User: A glutamate sits on a loop just beyond a helix in my target, the proteic killer suppression protein from Actinomycetes. How does this nanobody meet it?

Target: MRLRYSSRQLEKECTDERGMKRRRGALAAKLRLRVNALEVAESMTDLQAVDPLGKWHPLTADRAGRWAGRLSANWRLIVEPAGDEPGMVTALVIDIEDYH

Starting nanobody: EVQLVESGGGLVQAGESLRLSCAASGSIANVKGVGWYRQPPGKQREGVAAIVRGGDLLYAESVKGRFAISKANAKNTVYLQMNSLRPEDTAVYYCKVLRGDTNYWGQGTQVTVSS

Predicted complex (target, then binder):
Amino acid sequence: MRLRYSSRQLEKECTDERGMKRRRGALAAKLRLRVNALEVAESMTDLQAVDPLGKWHPLTADRAGRWAGRLSANWRLIVEPAGDEPGMVTALVIDIEDYH
Amino acid sequence: EVQLVESGGGLVQAGESLRLSCAASGSIANVKGVGWYRQPPGKQREGVAAIVRGGDLLYAESVKGRFAISKANAKNTVYLQMNSLRPEDTAVYYCKVLRGDTNYWGQGTQVTVSS
């Protein structure tokens, strides 16, 4: 999928491996893997199949349309898929969240 | 523009092995990913294996430990080694290369696994 980012800071964290390691430490390897899997996947269903360790699942209620991927026991990568162009699915990378 | 040609498909018995090859018409060294997809009879196309940017490997849970993806950048070729084949692995297998923001697909090669 083509990735877009909700902020410049989040884009740097997800695309710059050196900056990612400095800012996210132990999460950096998992973040890189989740982001790279998002780039190569054709859809969220495809992503669930090829990145099973990401444990990708849809969110519900007021967050319907968004998906969460695992970075650690407590940390998640939040994305929202958008089908806006023929032959190309776009995903908005929204946030890196502490689930508790 | 990248053209992809798969080969190595065929009919095999359960438990046997096959190796698929995907020849690319251009460089695959600096791509966002290369991978294999399959479309089982009457089902949607599903991801099987990928090499992503940085060299990390992704596998569908159903093939993990049985299939191995690799690439030879000098030969512009992607491989899928398929061991311990099962009837449910029967599908048309497609090679894909993601270069920039464009997905390039091969024509597909049929793999049929009889019980």
């Amino acid at each position: 999928m083509r990735l877009r980012y909700s902020s410049r800071q989040l884009e740097k964290e997800c695309t710059d491996e050196r900056g990612m390691k400095r800012r996210r430490g132990a999460l950096a390897a998992k973040l890189r893997l989740r982001v790279n899997a998002l780039e190569v996947a054709e859809s969220m269903t495809d992503l669930q199949a090829v990145d099973p360790l990401g444990k990708w699942h849809p969110l519900t209620a007021d967050r319907a349309g968004r998906w969460a991927g695992r970075l650690s026991a407590n940390w998640r990568l939040i994305v929202e898929p958008a089908g806006d162009e023929p032959g190309m699915v776009t995903a908005l990378v929204i946030d890196i969240e502490d689930y508790h | 523009e990248v053209q992809l040609v798969e080969s190595g498909g065929g009919l095999v018995q359960a438990g046997e092995s096959l190796r698929l090859s995907c020849a690319a018409s251009g460089s695959i060294a600096n791509v966002k990913g290369v991978g294999w997809y399959r479309q089982p009879p009457g089902k949607q196309r599903e991801g099987v294996a990928a090499i992503v940017r940085g060299g990390d490997l992704l596998y569908a849970e159903s093939v993990k430990g049985r299939f191995a993806i690799s690439k030879a950048n000098a030969k512009n070729t992607v491989y899928l080694q398929m061991n311990s084949l099962r009837p449910e692995d029967t599908a048309v297998y497609y090679c894909k290369v993601l270069r920039g923001d464009t997905n390039y697909w091969g024509q597909g090669t049929q793999v049929t696994v009889s019980s």

Advisor: That is the target's Glu42, which forms a salt bridge with the nanobody's Lys96 and a hydrogen bond with its Asn103. CDR2 lies along the neighbouring helix, against target residues Leu33, Asn36, Ala37 and Val40. Numbering runs sequentially along each chain, without an antibody scheme. All structures and binding outcomes here are computed, not measured. Each trial makes swaps in the template, the best nanobody so far, and is compared with it.

User: What does Leu58Val + Tyr59Phe do in CDR2?

Advisor: The pair is predicted to bind far more weakly, with no reliable placement on the target. Leu58 rests against the target's Leu33 and Ala37, while Tyr59 only grazes its Ala49, Val50 and Pro52. The shorter valine may not reach the helix, but the swaps cannot be separated.

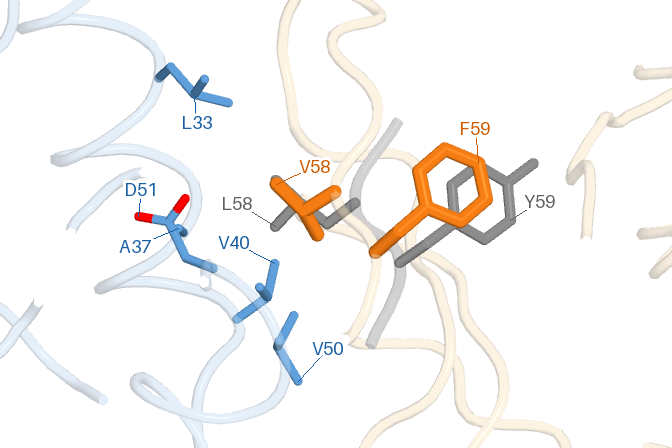
Leu58Val + Tyr59Phe near Leu33, Ala37 and Val50, with old side chains gray, new ones orange and target residues blue. Dashes in these pictures mark polar contacts in a single prediction; the text counts only contacts that most of the models share.

User: And Asp56Asn + Leu58Ser?

Advisor: Weaker binding is predicted, and the nanobody shifts. Asn56 gives up the aspartate's salt bridge to the target's Arg32 and meets its Leu53 instead. Ser58 leaves the helix to hydrogen-bond with the target backbone at Ala49 and Val50. The nanobody's Arg53 also loses its bridge to Glu39, which now has the like-charged Asp101 nearby.

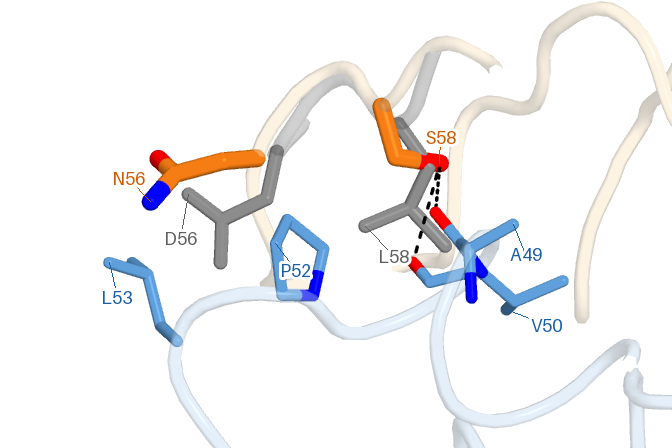
Asp56Asn + Leu58Ser near the target's Ala49, Val50, Pro52 and Leu53, with the old binder laid onto the new pose.

User: What about Leu57Thr + Asp101Gly?

Advisor: Predicted binding is much weaker, and no dependable complex emerges. Leu57 has no lasting target contact, whereas Asp101 in CDR3 pairs with the target's Arg2. Losing that charge pair is a plausible cause, though Leu57 could help shape CDR2.

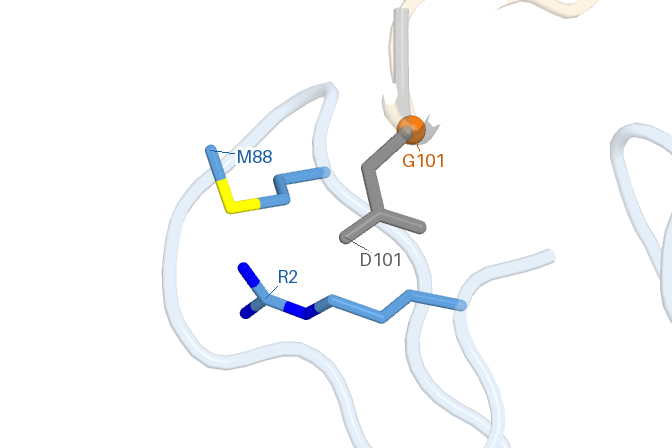
Asp101Gly beside the target's Arg2 and Met88.

User: How does Val52Ile + Asp101Arg fare?

Advisor: It is expected to bind far more weakly, and its position is uncertain. Val52 lies against the target's Asn36 and Val40, where isoleucine adds bulk. Arg101 would face the target's Arg2 with another positive charge, suggesting repulsion.

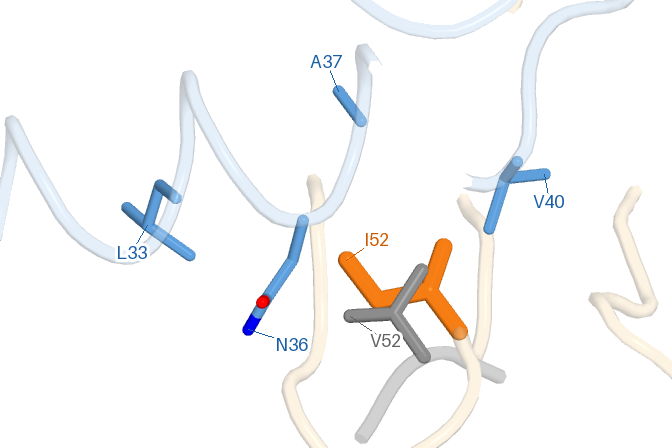
Val52Ile beside the target's Leu33, Asn36, Ala37 and Val40.

User: Next is Leu98Asn + Asn103Arg, both in CDR3.

Advisor: This design is predicted to bind more tightly and becomes the template. Asn98 keeps the leucine's contact with the target's Val40. Arg103 lies along the target's Glu42 and replaces a hydrogen bond with a salt bridge, although the nanobody's Asp56 loses its bridge to Arg32. The new charge pair is an appealing explanation, but neither swap is tested alone.

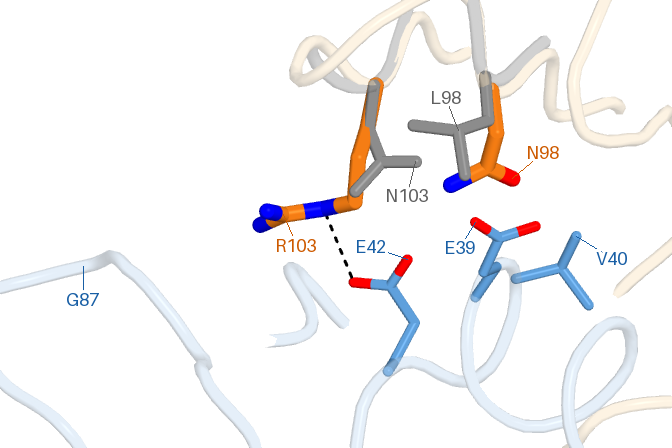
Leu98Asn + Asn103Arg with the target's Glu39, Val40, Glu42 and Gly87.

User: What happens with Arg53Gly?

Advisor: The prediction is weaker binding. This CDR2 position keeps its backbone hydrogen bond to the target's Asn36, but glycine cannot form the salt bridge with Glu39. That suggests the arginine side chain contributes, although glycine may also loosen the loop.

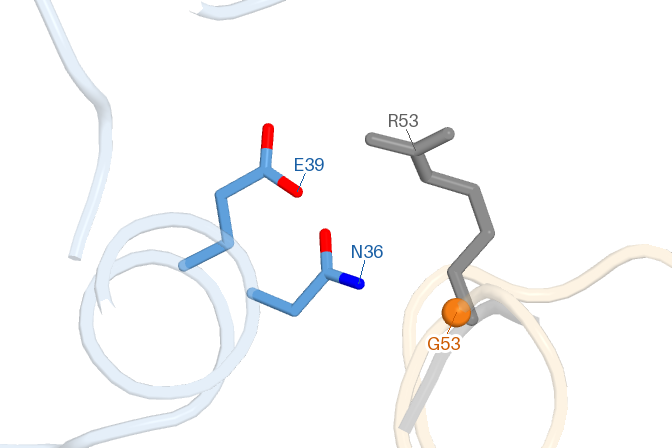
Arg53Gly beside the target's Asn36 and Glu39.

User: And Arg53Ile + Leu58Thr?

Advisor: Together they are predicted to bind more weakly, in a shifted pose. Ile53 keeps the backbone bond and leans on the target's Asn36, leaving Glu39 to pair with the nanobody's Lys32. Thr58 moves from the target's Leu33 and Ala37 to its Val50 and Pro52, and Asp56 also leaves Leu33. The new contacts apparently fall short of replacing the old.

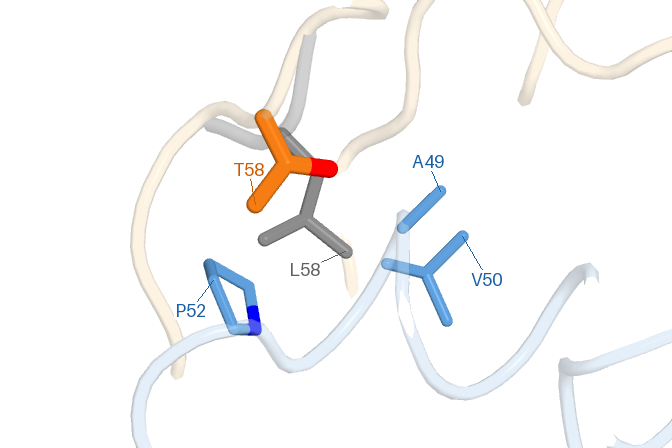
Leu58Thr near the target's Ala49, Val50 and Pro52, with the old binder laid onto the new pose.

User: What of Arg53Phe + Arg103Glu?

Advisor: Far weaker binding is expected, with no trustworthy docking. Both arginines pair with target glutamates, Arg53 with Glu39 and Arg103 with Glu42. Phenylalanine has no charge to offer, and Glu103 would probably repel Glu42.

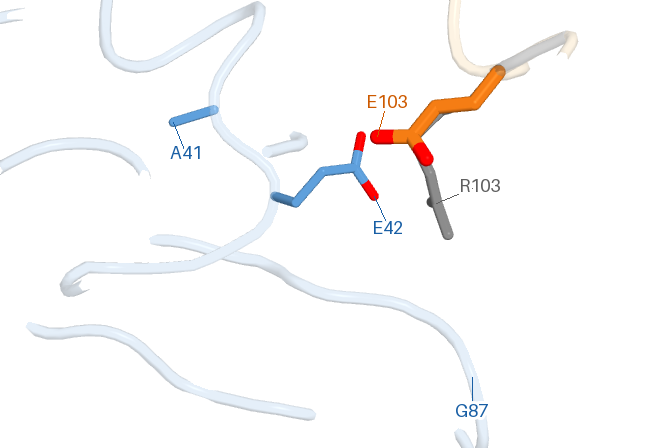
Arg103Glu near the target's Ala41, Glu42 and Gly87, with the variant laid onto the earlier pose.

User: How about Gly33Ser + Arg53Leu?

Advisor: This variant is predicted to bind much more weakly. In CDR1, Ser33 trades a faint contact with the target's Val40 for one with Glu39. Leu53 loses both the Asn36 bond and the Glu39 bridge, merely brushing the target's Arg32. The nanobody's Val52 leaves Val40, and its Tyr37 exchanges a hydrogen bond to Asp46 for one to the Val40 backbone. New contacts from its Gly47 and Ala50 seem not to compensate.

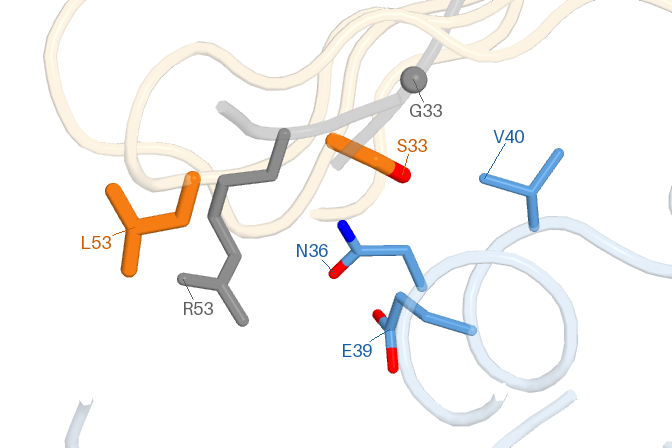
Gly33Ser + Arg53Leu with the target's Asn36, Glu39 and Val40.

User: What does Val52Ile do alone?

Advisor: Predicted binding stays about the same, so the template keeps valine. Isoleucine retains the target's Asn36 and Val40 and also reaches Ala37. This tolerance points to Asp101Arg as the likelier problem in the earlier pair, though the template has since changed.

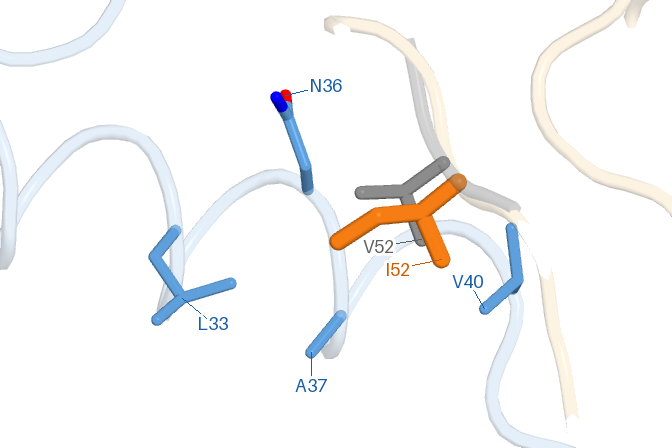
Val52Ile against the target's Leu33, Asn36, Ala37 and Val40.

User: And Leu58Val + Asp101Glu?

Advisor: The pair is modelled to bind far more weakly and finds no convincing pose. Valine shortens the side chain meeting the target's Leu33 and Ala37. Glutamate preserves the charge of Asp101, which only skims the target's Arg2 in this template. Leu58Val is again suspect, but again has a companion.

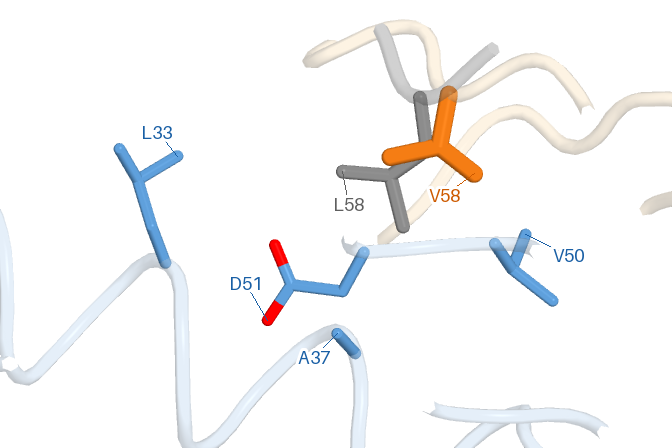
Leu58Val near the target's Leu33, Ala37, Val50 and Asp51.

User: What follows from Tyr59Arg + Lys96Pro?

Advisor: Much weaker binding is predicted, with the nanobody's placement unresolved. Tyr59 has only glancing contacts, but Lys96 bridges to the target's Glu42 and hydrogen-bonds to its Val40 backbone. Proline can do neither and may distort the base of CDR3, making it the likelier cause.

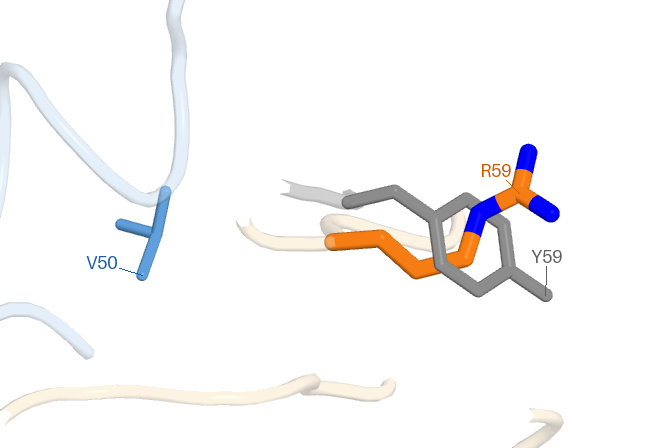
Tyr59Arg beside the target's Val50.

User: What about Arg103Asp by itself?

Advisor: It is predicted to bind far more weakly, without a credible complex. The swap removes the salt bridge to the target's Glu42 and would bring two acids together, which suggests charge matters here.

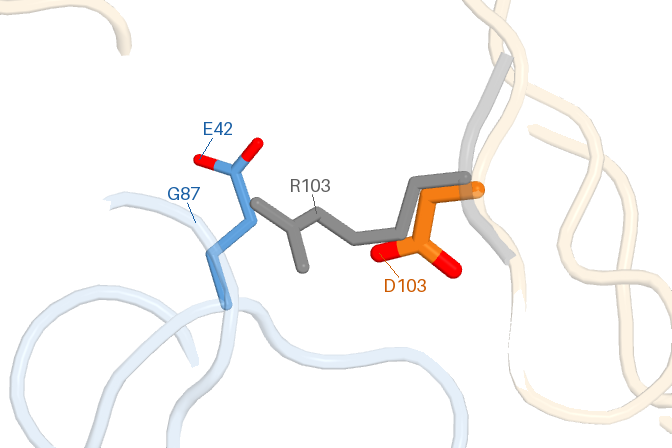
Arg103Asp beside the target's Glu42 and Gly87.

User: How does Tyr59Trp do?

Advisor: Essentially no change in binding is predicted, and the template stands. Where tyrosine grazes the target's Ala49, Val50 and Pro52, Trp59 forms a backbone-to-backbone hydrogen bond with Val50. The larger ring seems tolerated, without net benefit.

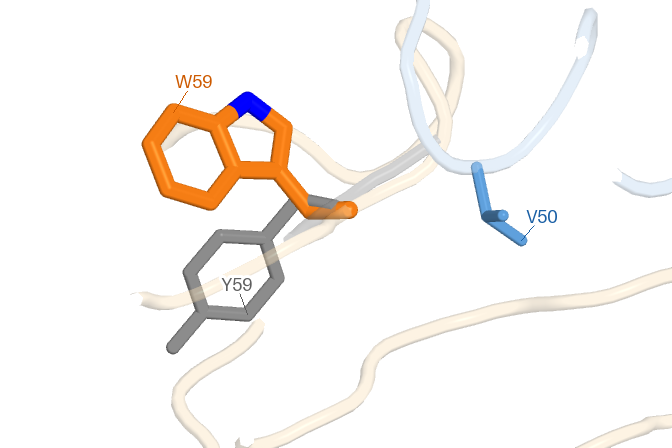
Tyr59Trp beside the target's Val50.

User: And Tyr59Gly?

Advisor: Tighter binding is predicted, so Gly59 joins Asn98 and Arg103 in the template. It makes the same backbone bond with the target's Val50. Since tryptophan does too, that bond alone cannot explain the gain. Perhaps having no side chain lets the backbone settle with less strain.

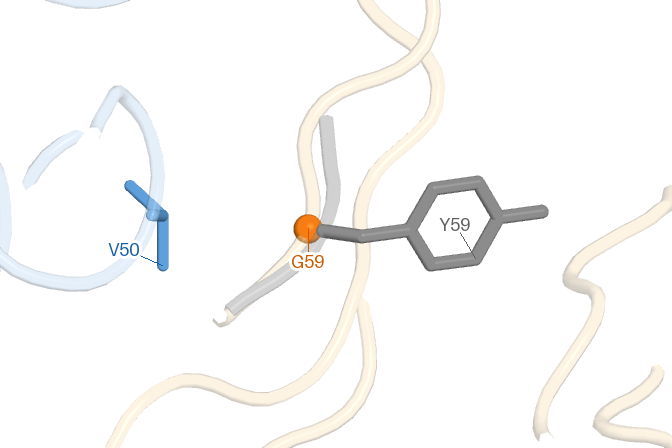
Tyr59Gly beside the target's Val50.

User: What does Arg103Leu do?

Advisor: It is expected to bind much more weakly, and no reliable pose remains. In this template, Arg103 bridges to the target's Glu42 and also hydrogen-bonds to its Gly87 backbone. Leucine can make neither interaction, so simply avoiding a negative charge appears insufficient.

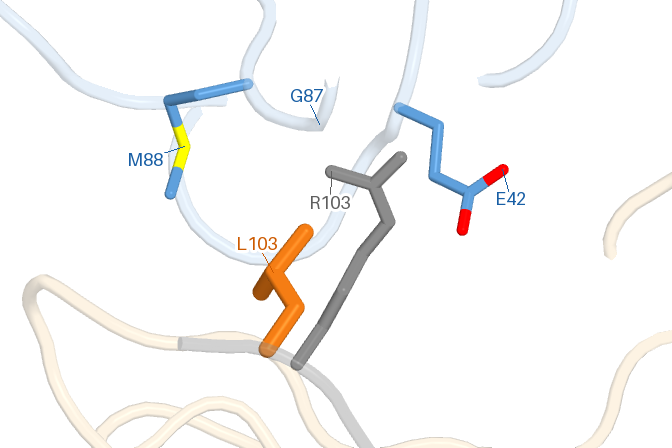
Arg103Leu near the target's Glu42, Gly87 and Met88.

User: And Gly54Ala + Asn98Gly?

Advisor: Predicted binding is far weaker. Ala54, like the glycine before it, only brushes the target's Arg32, while Gly98 loses the asparagine's contact with the target's Val40. That loss may matter, but altered loop shapes could too, and the contacts do not settle it.

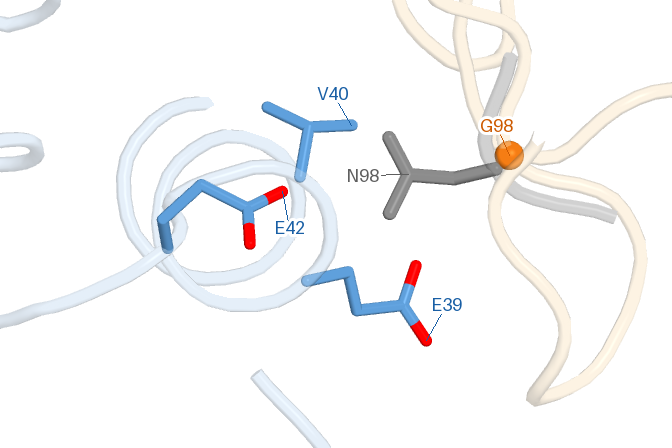
Asn98Gly near the target's Glu39, Val40 and Glu42.

User: What happens with Gly59Leu?

Advisor: The swap is predicted to bind more weakly. The backbone bond to the target's Val50 disappears, leaving light contacts with Ala49, Val50 and Pro52, much as tyrosine had. Leucine may hinder the backbone's approach, though size alone cannot be the reason, given tryptophan.

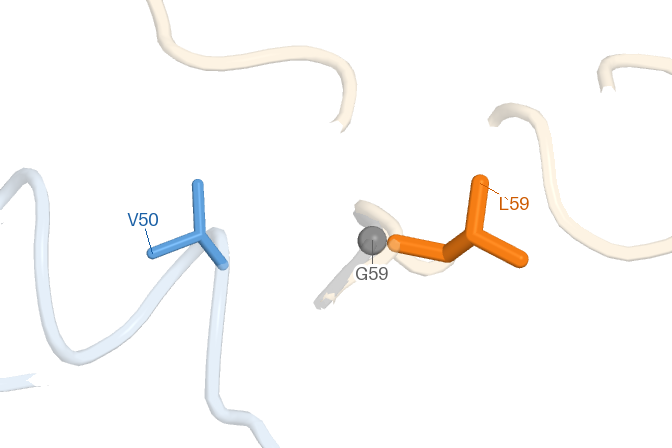
Gly59Leu beside the target's Val50.

User: Which design is best overall, and what does this target want?

Advisor: The best carries Tyr59Gly + Leu98Asn + Asn103Arg. It is predicted to bind far more tightly than the start, with a confidently modelled interface.

Final nanobody: EVQLVESGGGLVQAGESLRLSCAASGSIANVKGVGWYRQPPGKQREGVAAIVRGGDLLGAESVKGRFAISKANAKNTVYLQMNSLRPEDTAVYYCKVNRGDTRYWGQGTQVTVSS

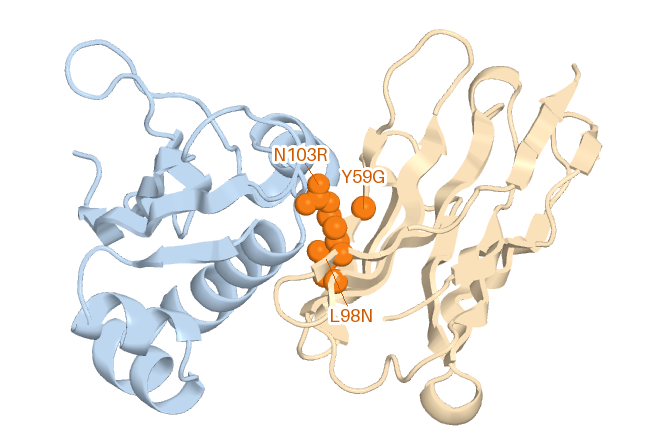
The whole final complex, with the target pale blue, the binder pale orange and side chains that differ from the start as orange spheres.

The predictions favor positive side chains facing the target's glutamates: Lys96 and Arg103 at Glu42, and Arg53 at Glu39. The evidence is clearest for Arg103 and Arg53, which were changed singly. The nanobody's Asp56 and Asp101 supply opposite charges for the target's Arg32 and Arg2, though their value is not isolated.

Around the target's Val40, the predictions favor valine or isoleucine at nanobody position 52 and retaining a side chain at 98. Leu58 meets the target's Ala37 and Val50 in the final design, and Gly59 bonds to the Val50 backbone. The framework's Tyr37 and Trp105, never varied, flank Glu42, with Tyr37 also hydrogen-bonding to the target's Asp46.

The predictions argue against an acid or leucine at nanobody position 103, removing the charge at 53, and leucine at 59. Smaller residues at 58, proline at 96, and glycine or arginine at 101 also look unfavorable, though only from paired swaps.